# Swapping antibody side chains against SpoAB

A tyrosine, set on a helix beside a run of arginines, is the most distinctive residue of this site on stage III sporulation protein SpoAB from Dorea. The binder was an antibody Fv, made of heavy and light variable domains. All structures and outcomes described here were predicted by a model, and none was measured.

Target, possibly one domain of the protein: MIKAIGAVMVILAGSGWGMLQAAKIEECYRQMRYLRKLIFRIRSEIRYSRRVLPEAFLSVGSEAQEPYKMWLLSLYERLENRQGTSLAGIWEEETRTHLPVIGIPQDMLESLIRLGGELGTIDIEMQVRTLDLYLEQMEQKMEDMRTEQKEKIRLYQCIGVTGGVFLAIILL

Starting antibody: VH: EVQLVESGGGLVQPKGSLKLSCAASGFTFSDKYMNWVRQAPGKGLEWVARIRTKSFNYVTYYADSVKDRFTISRDDSQSMLYLQMNNLKTEDTAMYYCVRDPFLYWGQGTSVTVSS VL: DIQMTQSPASLSASVGETVTITCRASGNIYGVLAWFQQKQGKSPQLLVYNANKLIDGVPSRFSGSGSGTQYSLKINSLQPEDFGSYYCQHETLTSVTFGGGTKLEIK

Predicted complex (target, then binder):
Amino acid sequence: MIKAIGAVMVILAGSGWGMLQAAKIEECYRQMRYLRKLIFRIRSEIRYSRRVLPEAFLSVGSEAQEPYKMWLLSLYERLENRQGTSLAGIWEEETRTHLPVIGIPQDMLESLIRLGGELGTIDIEMQVRTLDLYLEQMEQKMEDMRTEQKEKIRLYQCIGVTGGVFLAIILL
Amino acid sequence: EVQLVESGGGLVQPKGSLKLSCAASGFTFSDKYMNWVRQAPGKGLEWVARIRTKSFNYVTYYADSVKDRFTISRDDSQSMLYLQMNNLKTEDTAMYYCVRDPFLYWGQGTSVTVSS
Amino acid sequence: DIQMTQSPASLSASVGETVTITCRASGNIYGVLAWFQQKQGKSPQLLVYNANKLIDGVPSRFSGSGSGTQYSLKINSLQPEDFGSYYCQHETLTSVTFGGGTKLEIK
Repeated sequence: MIKAIGAVMVILAGSGWGMLQAAKIEECYRQMRYLRKLIFRIRSEIRYSRRVLPEAFLSVGSEAQEPYKMWLLSLYERLENRQGTSLAGIWEEETRTHLPVIGIPQDMLESLIRLGGELGTIDIEMQVRTLDLYLEQMEQKMEDMRTEQKEKIRLYQCIGVTGGVFLAIILL
Repeated sequence: EVQLVESGGGLVQPKGSLKLSCAASGFTFSDKYMNWVRQAPGKGLEWVARIRTKSFNYVTYYADSVKDRFTISRDDSQSMLYLQMNNLKTEDTAMYYCVRDPFLYWGQGTSVTVSS
Repeated sequence: DIQMTQSPASLSASVGETVTITCRASGNIYGVLAWFQQKQGKSPQLLVYNANKLIDGVPSRFSGSGSGTQYSLKINSLQPEDFGSYYCQHETLTSVTFGGGTKLEIK
């Protein structure tokens, strides 16, 4: 009786760990989807209303969820107050301050940071083109992540259950 | 200022072919993605195709309903957008609009009728 | 692939009334939605982008709202020039989807 209860508890714990790891992967993908859509909305503000970048950040940031809201509103405030003399510097500092918590892949975060260096010296048409290039990178990364996500979720679930069963057998 | 003028529409028999043209002016054509959107008589809007700029290697995208039958292309030196329509069906009967990215600038449309 | 379902398909209203047209996406589109107006015999005209942002020159009696999968276009105090067809639209870099349309007839 006690050994059977313990074995069941070990198996449930292993399965729970696998589900938690799967949930972390799913959250990363959700953050990538949200970020992609935010950038698309910034793109739309520039394309449709011909807004300059600070105004686009204010418009989109006002409706965004945290931490993206503070990221975009801080960008707006610093660009309007001319704190730090370059868009690239302000963008890098604010992005590194506010966005690591969202948990997207490091290569995508670094690509996002480099984006700011290209935005600050170009006209509206080049700004849209720069955003489109990043959106293309995001689309490809998300497609790759979708494939890896399925494989990783199945793997973590298998490891959790198999590991739990194996440990339960040993403890009997 | 921005003008999009479609031409090349007309009456065509099923399984026939037709090539639509769109003359663009008033903007730098080579910097803009271009689209075709169609509207069957009395029906809603249906996006048909998109072609990107040289920076994206002129990549094309199509609605499933026209894939493998229609080909979108562009000539940046002449500021022209094209839609080659092959193996036409009666359900392809529509007004075809040339649309510049963003979707603020639409042409007046050219009518295509596919009828025996 | 996101599909857009628009309702109602047809709507009759009197001048001065307020109407609401709805659009439902098959998945979350995070406010990447536009509204178009098409008057009889004319090309479509953009009214709203990013779900709730009016294009310059569009009367303030038009307003867009919504989030997630549910979006609405509201027209306050209908005018005779507002009759026509209305379409919602979602776009990505690789595809564009329109709703089925709503024909607004003014009595």

Numbering runs sequentially along each chain. Antibody residues are marked heavy or light, and unmarked residues belong to the target.

At the start, heavy Pro102 and light Leu46, Tyr49 and Ile55 gathered around that tyrosine, target Tyr48. Light CDR-L1 lay over Lys37 and Phe40, while heavy CDR-H1 and CDR-H2 reached the helix bearing Arg129 and Asp132.

## Round 1: heavy Thr53Asp

With heavy Thr53Asp, the modelled interface improved. The threonine, in CDR-H2, had made no steady contact, whereas aspartate formed a salt bridge with target Arg129. Placing a negative charge within reach of this arginine probably explained the gain, and the swap was kept.

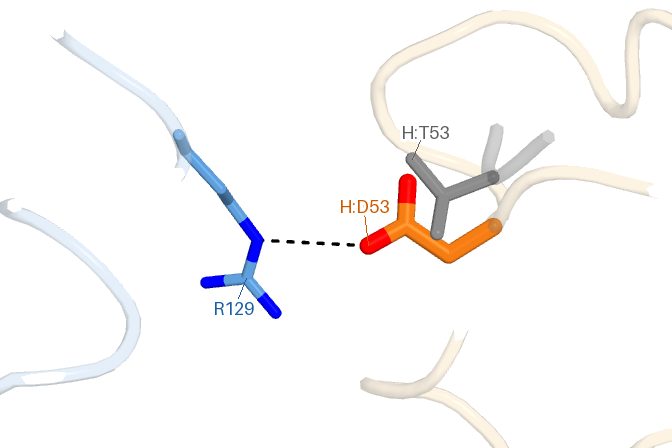
Heavy Thr53Asp beside target Arg129, with the old side chain in gray, the new one in orange and the target in blue. Dashes in these pictures mark polar contacts in a single prediction; the text follows the consensus of the predictions, so the two can differ.

## Round 2: light Tyr30Asp/Val32Glu/Glu91Asp

Light Tyr30Asp/Val32Glu/Glu91Asp scored above the best design so far. In CDR-L1, light Tyr30 had packed against target Arg33, Tyr34 and Lys37, and light Val32 against Lys37, Phe40 and Arg41. Their replacements formed salt bridges with Arg33 and Arg36, respectively, while still touching Lys37 and Phe40. In CDR-L3, light Asp91 paired with Arg47, where the glutamate had rested on Phe40.

Acids appeared to suit this positively charged face, even though heavy Asp101 lost its bridge to Arg43. All three swaps were carried forward, their separate contributions unknown.

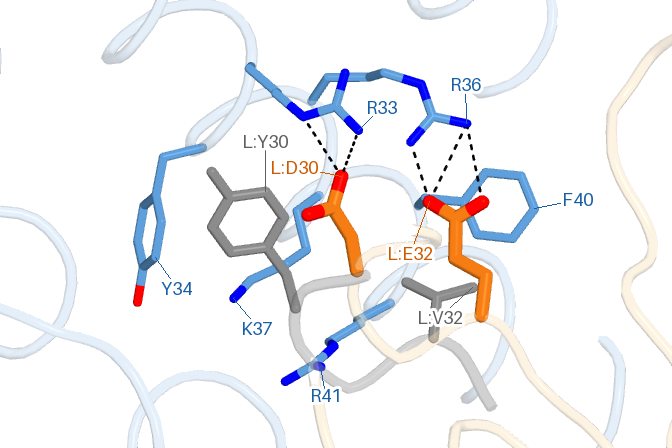
Light Tyr30Asp/Val32Glu with target Arg33, Tyr34, Arg36, Lys37, Phe40 and Arg41.

## Round 3: heavy Asp53Val/Phe56Leu/Pro102Gly

Heavy Asp53Val/Phe56Leu/Pro102Gly made the modelled interaction much weaker and was discarded. Valine only grazed target Arg129, giving up the salt bridge. In CDR-H2, leucine retained just Leu133 from the phenylalanine's contacts with Arg129, Asp132 and Leu133. In CDR-H3, glycine exchanged proline's packing on Arg47 and Tyr48 for a backbone hydrogen bond to Tyr48. The lost charge pair and a floppier loop were both plausible causes.

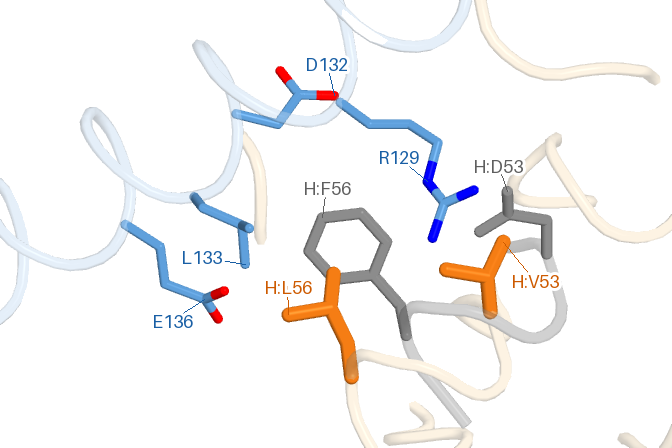
Heavy Phe56Leu/Asp53Val with target Arg129, Asp132, Leu133 and Glu136.

## Round 4: heavy Lys32Tyr/Asp53Thr, light Glu32Val

The modelled interface deteriorated sharply with heavy Lys32Tyr/Asp53Thr and light Glu32Val, which were not kept. Heavy Lys32, in CDR-H1, had paired with target Glu125, but tyrosine leaned on Arg47 instead. The two reversions removed the salt bridges to Arg129 and Arg36. Neutral side chains could still touch the target, but apparently did not make up for the missing charge pairs.

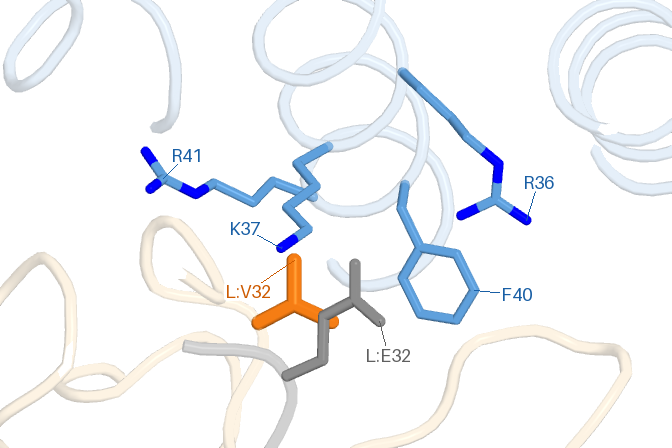
Light Glu32Val with target Arg36, Lys37, Phe40 and Arg41.

## Round 5: heavy Asp53Arg, light Glu32Pro/Tyr49Asn

Heavy Asp53Arg with light Glu32Pro/Tyr49Asn scored far below the best design so far and was dropped. The model could not place this antibody reliably, so only the old contacts offered clues. Arginine put a positive charge where an acid had met target Arg129, and proline could not pair with Arg36. Asparagine removed the ring of light Tyr49, a framework residue that had packed against Ser44, Glu45 and Tyr48 and hydrogen-bonded to Glu45 and Ser49.

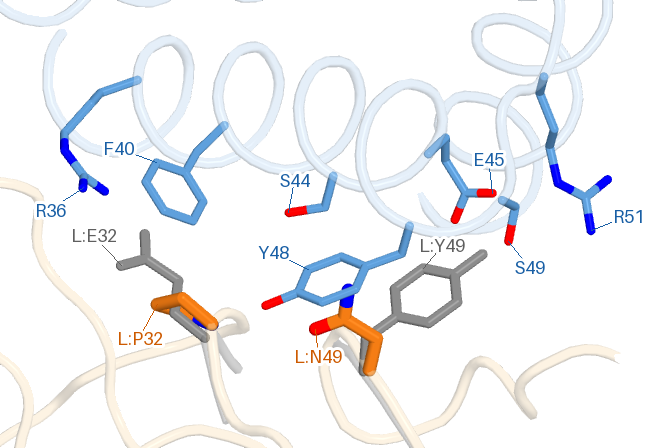
Light Tyr49Asn/Glu32Pro laid onto the earlier design's pose, with target Arg36, Phe40, Ser44, Glu45, Tyr48 and Ser49.

## Round 6: heavy Ser30Thr/Leu104Pro, light Leu93Ala

After heavy Ser30Thr/Leu104Pro and light Leu93Ala, the modelled interaction was far weaker, and the swaps were abandoned. Heavy position 30 made no steady contact either way, and heavy position 104 only brushed the target. Light Leu93, in CDR-L3, had packed on Asp132 and Leu135, whereas alanine touched Glu136. Heavy Pro102 also lost its packing on Arg47 and Tyr48, perhaps because the new proline reshaped CDR-H3.

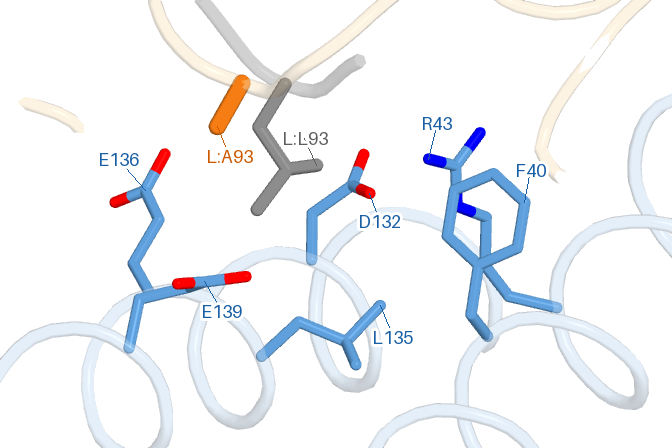
Light Leu93Ala with target Phe40, Arg43, Asp132, Leu135, Glu136 and Glu139.

## Round 7: heavy Phe56Asn/Asp101Tyr, light Asn50Tyr

Heavy Phe56Asn/Asp101Tyr with light Asn50Tyr scored far lower and was set aside. No dependable pose emerged. The swaps removed the ring lying on target Leu133, a CDR-H3 acid paired with Arg47, and a small CDR-L2 side chain hydrogen-bonded to Ser44. Lost contacts or crowding by the tyrosines could have been responsible.

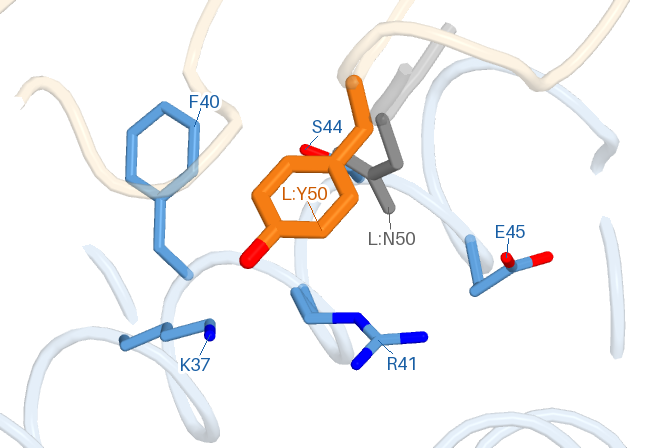
Light Asn50Tyr with target Lys37, Phe40, Arg41, Ser44 and Glu45.

## Round 8: light Tyr49Leu

Light Tyr49Leu caused a large deterioration in the modelled interface, so the tyrosine stayed. Leucine still packed on target Tyr48, but lost the packing on Ser44 and Glu45 and the hydrogen bonds to Glu45 and Ser49. New salt bridges elsewhere did not compensate. As a lone swap, it suggested that hydrophobic bulk was insufficient here: tyrosine supplied both a broad ring and a hydroxyl group.

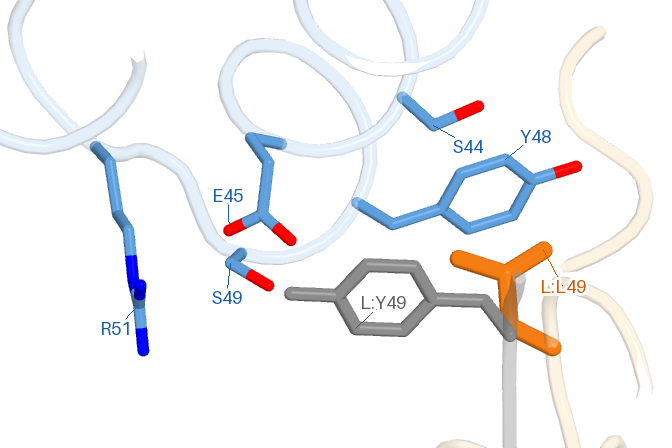
Light Tyr49Leu with target Ser44, Glu45, Tyr48, Ser49 and Arg51.

## Round 9: heavy Asp31Ser/Arg52Ile, light Tyr49Asn

The variant carrying heavy Asp31Ser/Arg52Ile and light Tyr49Asn fell far below the best design so far and went no further. Its placement was uncertain. Heavy Asp31 had paired with target Arg129 and heavy Arg52 with Glu136, and neither replacement carried a charge. The light Tyr49 ring was gone too, so the loss could not be pinned on one swap.

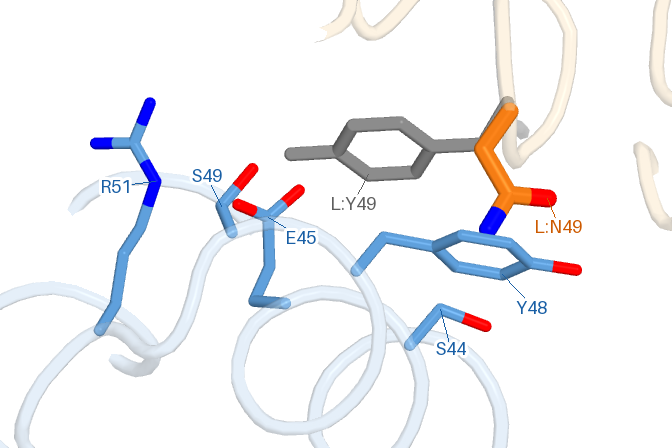
Light Tyr49Asn laid onto the earlier design's pose, with target Ser44, Glu45, Tyr48, Ser49 and Arg51.

## Round 10: light Tyr49Asn/Lys53Arg/Leu93Ile

Light Tyr49Asn/Lys53Arg/Leu93Ile scored much lower and was rejected. Again the model settled on no trustworthy arrangement. Light Lys53, in CDR-L2, had bonded to target Ser59 and Glu63, and arginine preserved its charge. Isoleucine likewise preserved the hydrophobic character of light Leu93. Given round 8, losing the tyrosine was the likeliest cause, though the milder swaps were never tested alone.

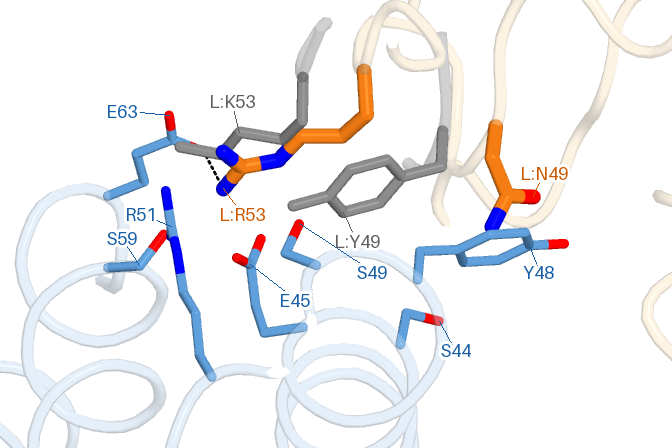
Light Tyr49Asn/Lys53Arg with target Ser44, Glu45, Tyr48, Ser49, Ser59 and Glu63.

## Round 11: heavy Asp53Glu/Pro102Asp, light Glu32Phe

Under heavy Asp53Glu/Pro102Asp and light Glu32Phe, the modelled interaction weakened greatly, and none was retained. Glutamate touched target Arg129 without forming a salt bridge, hinting that length mattered as well as charge. Heavy Asp102 still packed on Arg47 but met Tyr48 through a backbone hydrogen bond. Phenylalanine covered Lys37, Phe40 and Arg41 yet could not pair with Arg36. Heavy Tyr33 also lost its hold on Asp132.

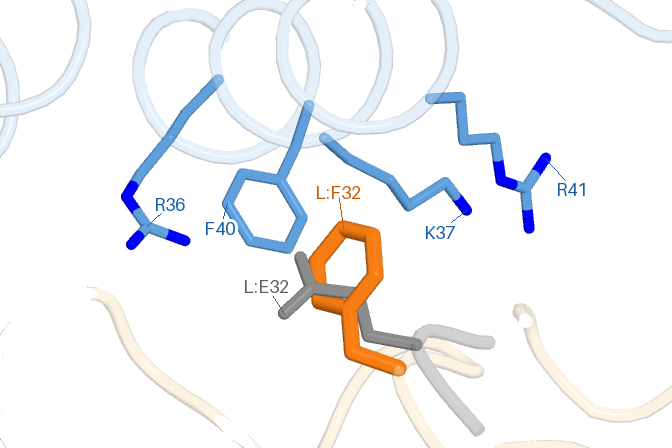
Light Glu32Phe with target Arg36, Lys37, Phe40 and Arg41.

## Round 12: heavy Asp31Lys/Tyr33Lys, light Asn50Tyr

Heavy Asp31Lys/Tyr33Lys with light Asn50Tyr scored far below the best design so far and was left behind. The pose was too uncertain to read. The CDR-H1 lysines replaced partners of target Arg129 and Asp132, and may have been repelled by that arginine. As in round 7, a bulky ring replaced the light-chain asparagine that had bonded to Ser44.

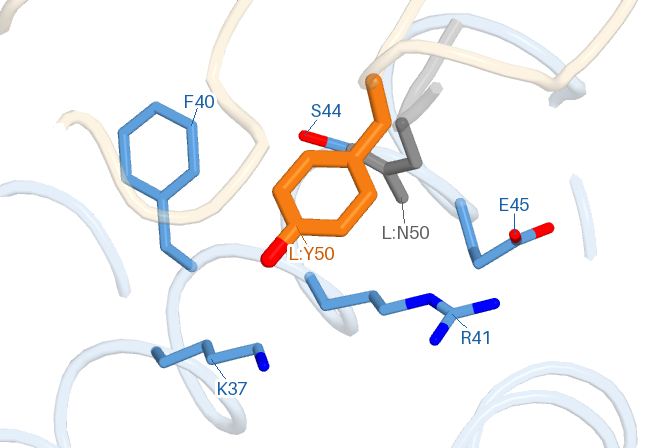
Light Asn50Tyr with target Lys37, Phe40, Arg41, Ser44 and Glu45.

## Round 13: heavy Asp53Thr, light Asp30Tyr/Glu32Val

Reverting with heavy Asp53Thr and light Asp30Tyr/Glu32Val made the modelled interface deteriorate severely, so the acids stayed. They had paired with target Arg129, Arg33 and Arg36, and without them no convincing pose appeared. This supported their joint value, although the contacts did not explain why a sequence so close to the start could not be placed.

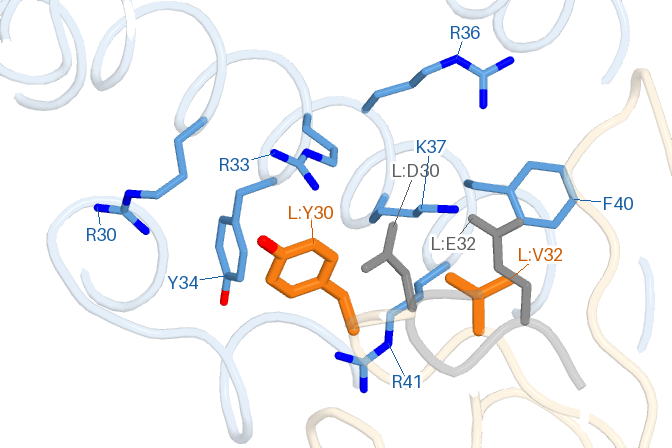
Light Asp30Tyr/Glu32Val with target Arg33, Tyr34, Arg36, Lys37, Phe40 and Arg41.

## Round 14: heavy Pro102Ala

Heavy Pro102Ala weakened the modelled interaction and was not adopted. Alanine packed on target Arg47 and Tyr48 as proline had, so the local contacts did not explain the drop. Heavy Tyr33, however, moved from Asp132 to Arg43. Proline's rigid ring may have helped hold the surrounding loops in position.

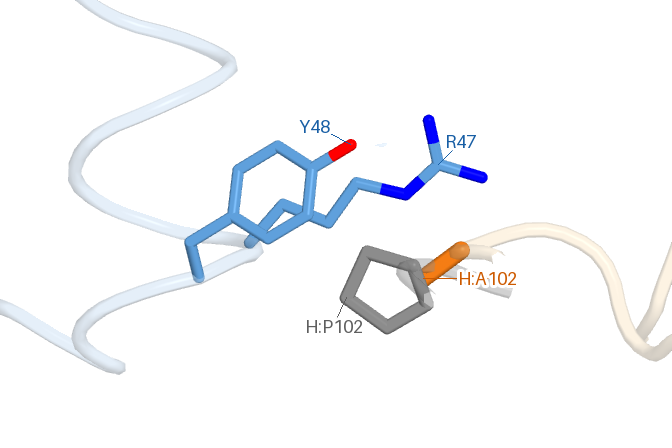
Heavy Pro102Ala with target Arg47 and Tyr48.

## Round 15: heavy Phe56Leu/Leu104Asn, light Val96Ser

With heavy Phe56Leu/Leu104Asn and light Val96Ser, the modelled interface improved, and all three were kept. Leucine packed on target Arg129 and Leu133 but no longer on Asp132. Heavy Asn104 gave up a faint contact with Tyr48, and light position 96 had no steady contact before or after. Heavy Tyr33 gained packing on Arg129, and heavy Arg50 no longer sat close to the like-charged Arg47, though heavy Lys32 approached target Arg50.

These shifts did not clearly explain the gain. Since heavy Phe56Leu also appeared in round 3, its companions there probably caused that decline.

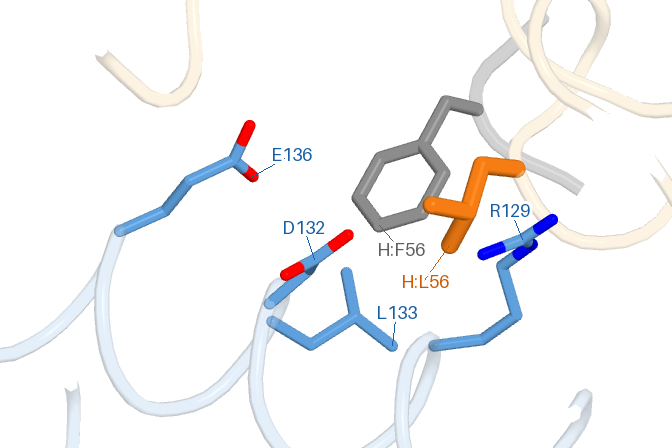
Heavy Phe56Leu with target Arg129, Asp132, Leu133 and Glu136.

## The resulting design

The best design overall came from round 15. It combined heavy Thr53Asp/Phe56Leu/Leu104Asn with light Tyr30Asp/Val32Glu/Glu91Asp/Val96Ser, and scored far above the start, with a confidently predicted interface.

Final antibody: VH: EVQLVESGGGLVQPKGSLKLSCAASGFTFSDKYMNWVRQAPGKGLEWVARIRDKSLNYVTYYADSVKDRFTISRDDSQSMLYLQMNNLKTEDTAMYYCVRDPFNYWGQGTSVTVSS VL: DIQMTQSPASLSASVGETVTITCRASGNIDGELAWFQQKQGKSPQLLVYNANKLIDGVPSRFSGSGSGTQYSLKINSLQPEDFGSYYCQHDTLTSSTFGGGTKLEIK

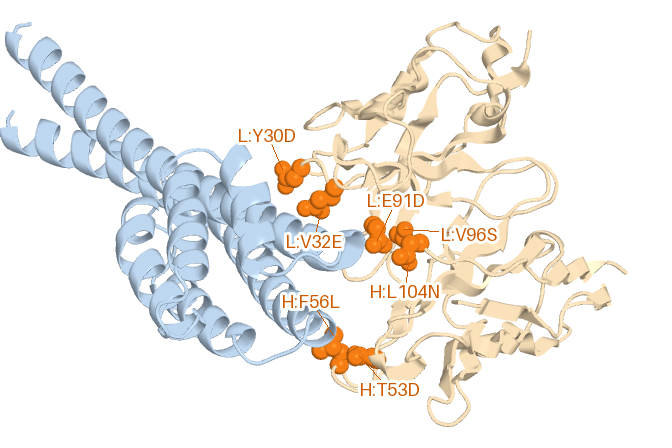
The whole final complex, with the target in pale blue, the antibody in pale orange and the side chains that differ from the start as orange spheres.

## What this target wants from a binder

The predictions favored acids facing the target's arginines: heavy Asp53 at Arg129, light Asp30 at Arg33, light Glu32 at Arg36, and light Asp91 with heavy Asp101 at Arg47. Of these, only heavy Asp53 was tested alone. Positive side chains remained where the target was acidic, with heavy Lys32 at Glu125, heavy Arg52 at Glu136 and light Lys53 at Glu63.

Around target Tyr48, single swaps supported keeping the ring and hydroxyl of light Tyr49 and the rigid heavy Pro102. On the other helix, the favored design had heavy Tyr33 bonded to Asp132 and hydrophobic leucines at heavy 56 and light 93, against Leu133 and Leu135.

The predictions argued most directly against replacing light Tyr49 or heavy Pro102. On the weaker evidence of combined swaps, they also disfavored neutralizing the acids, placing positive charges near Arg129, and putting a bulky ring at light 50.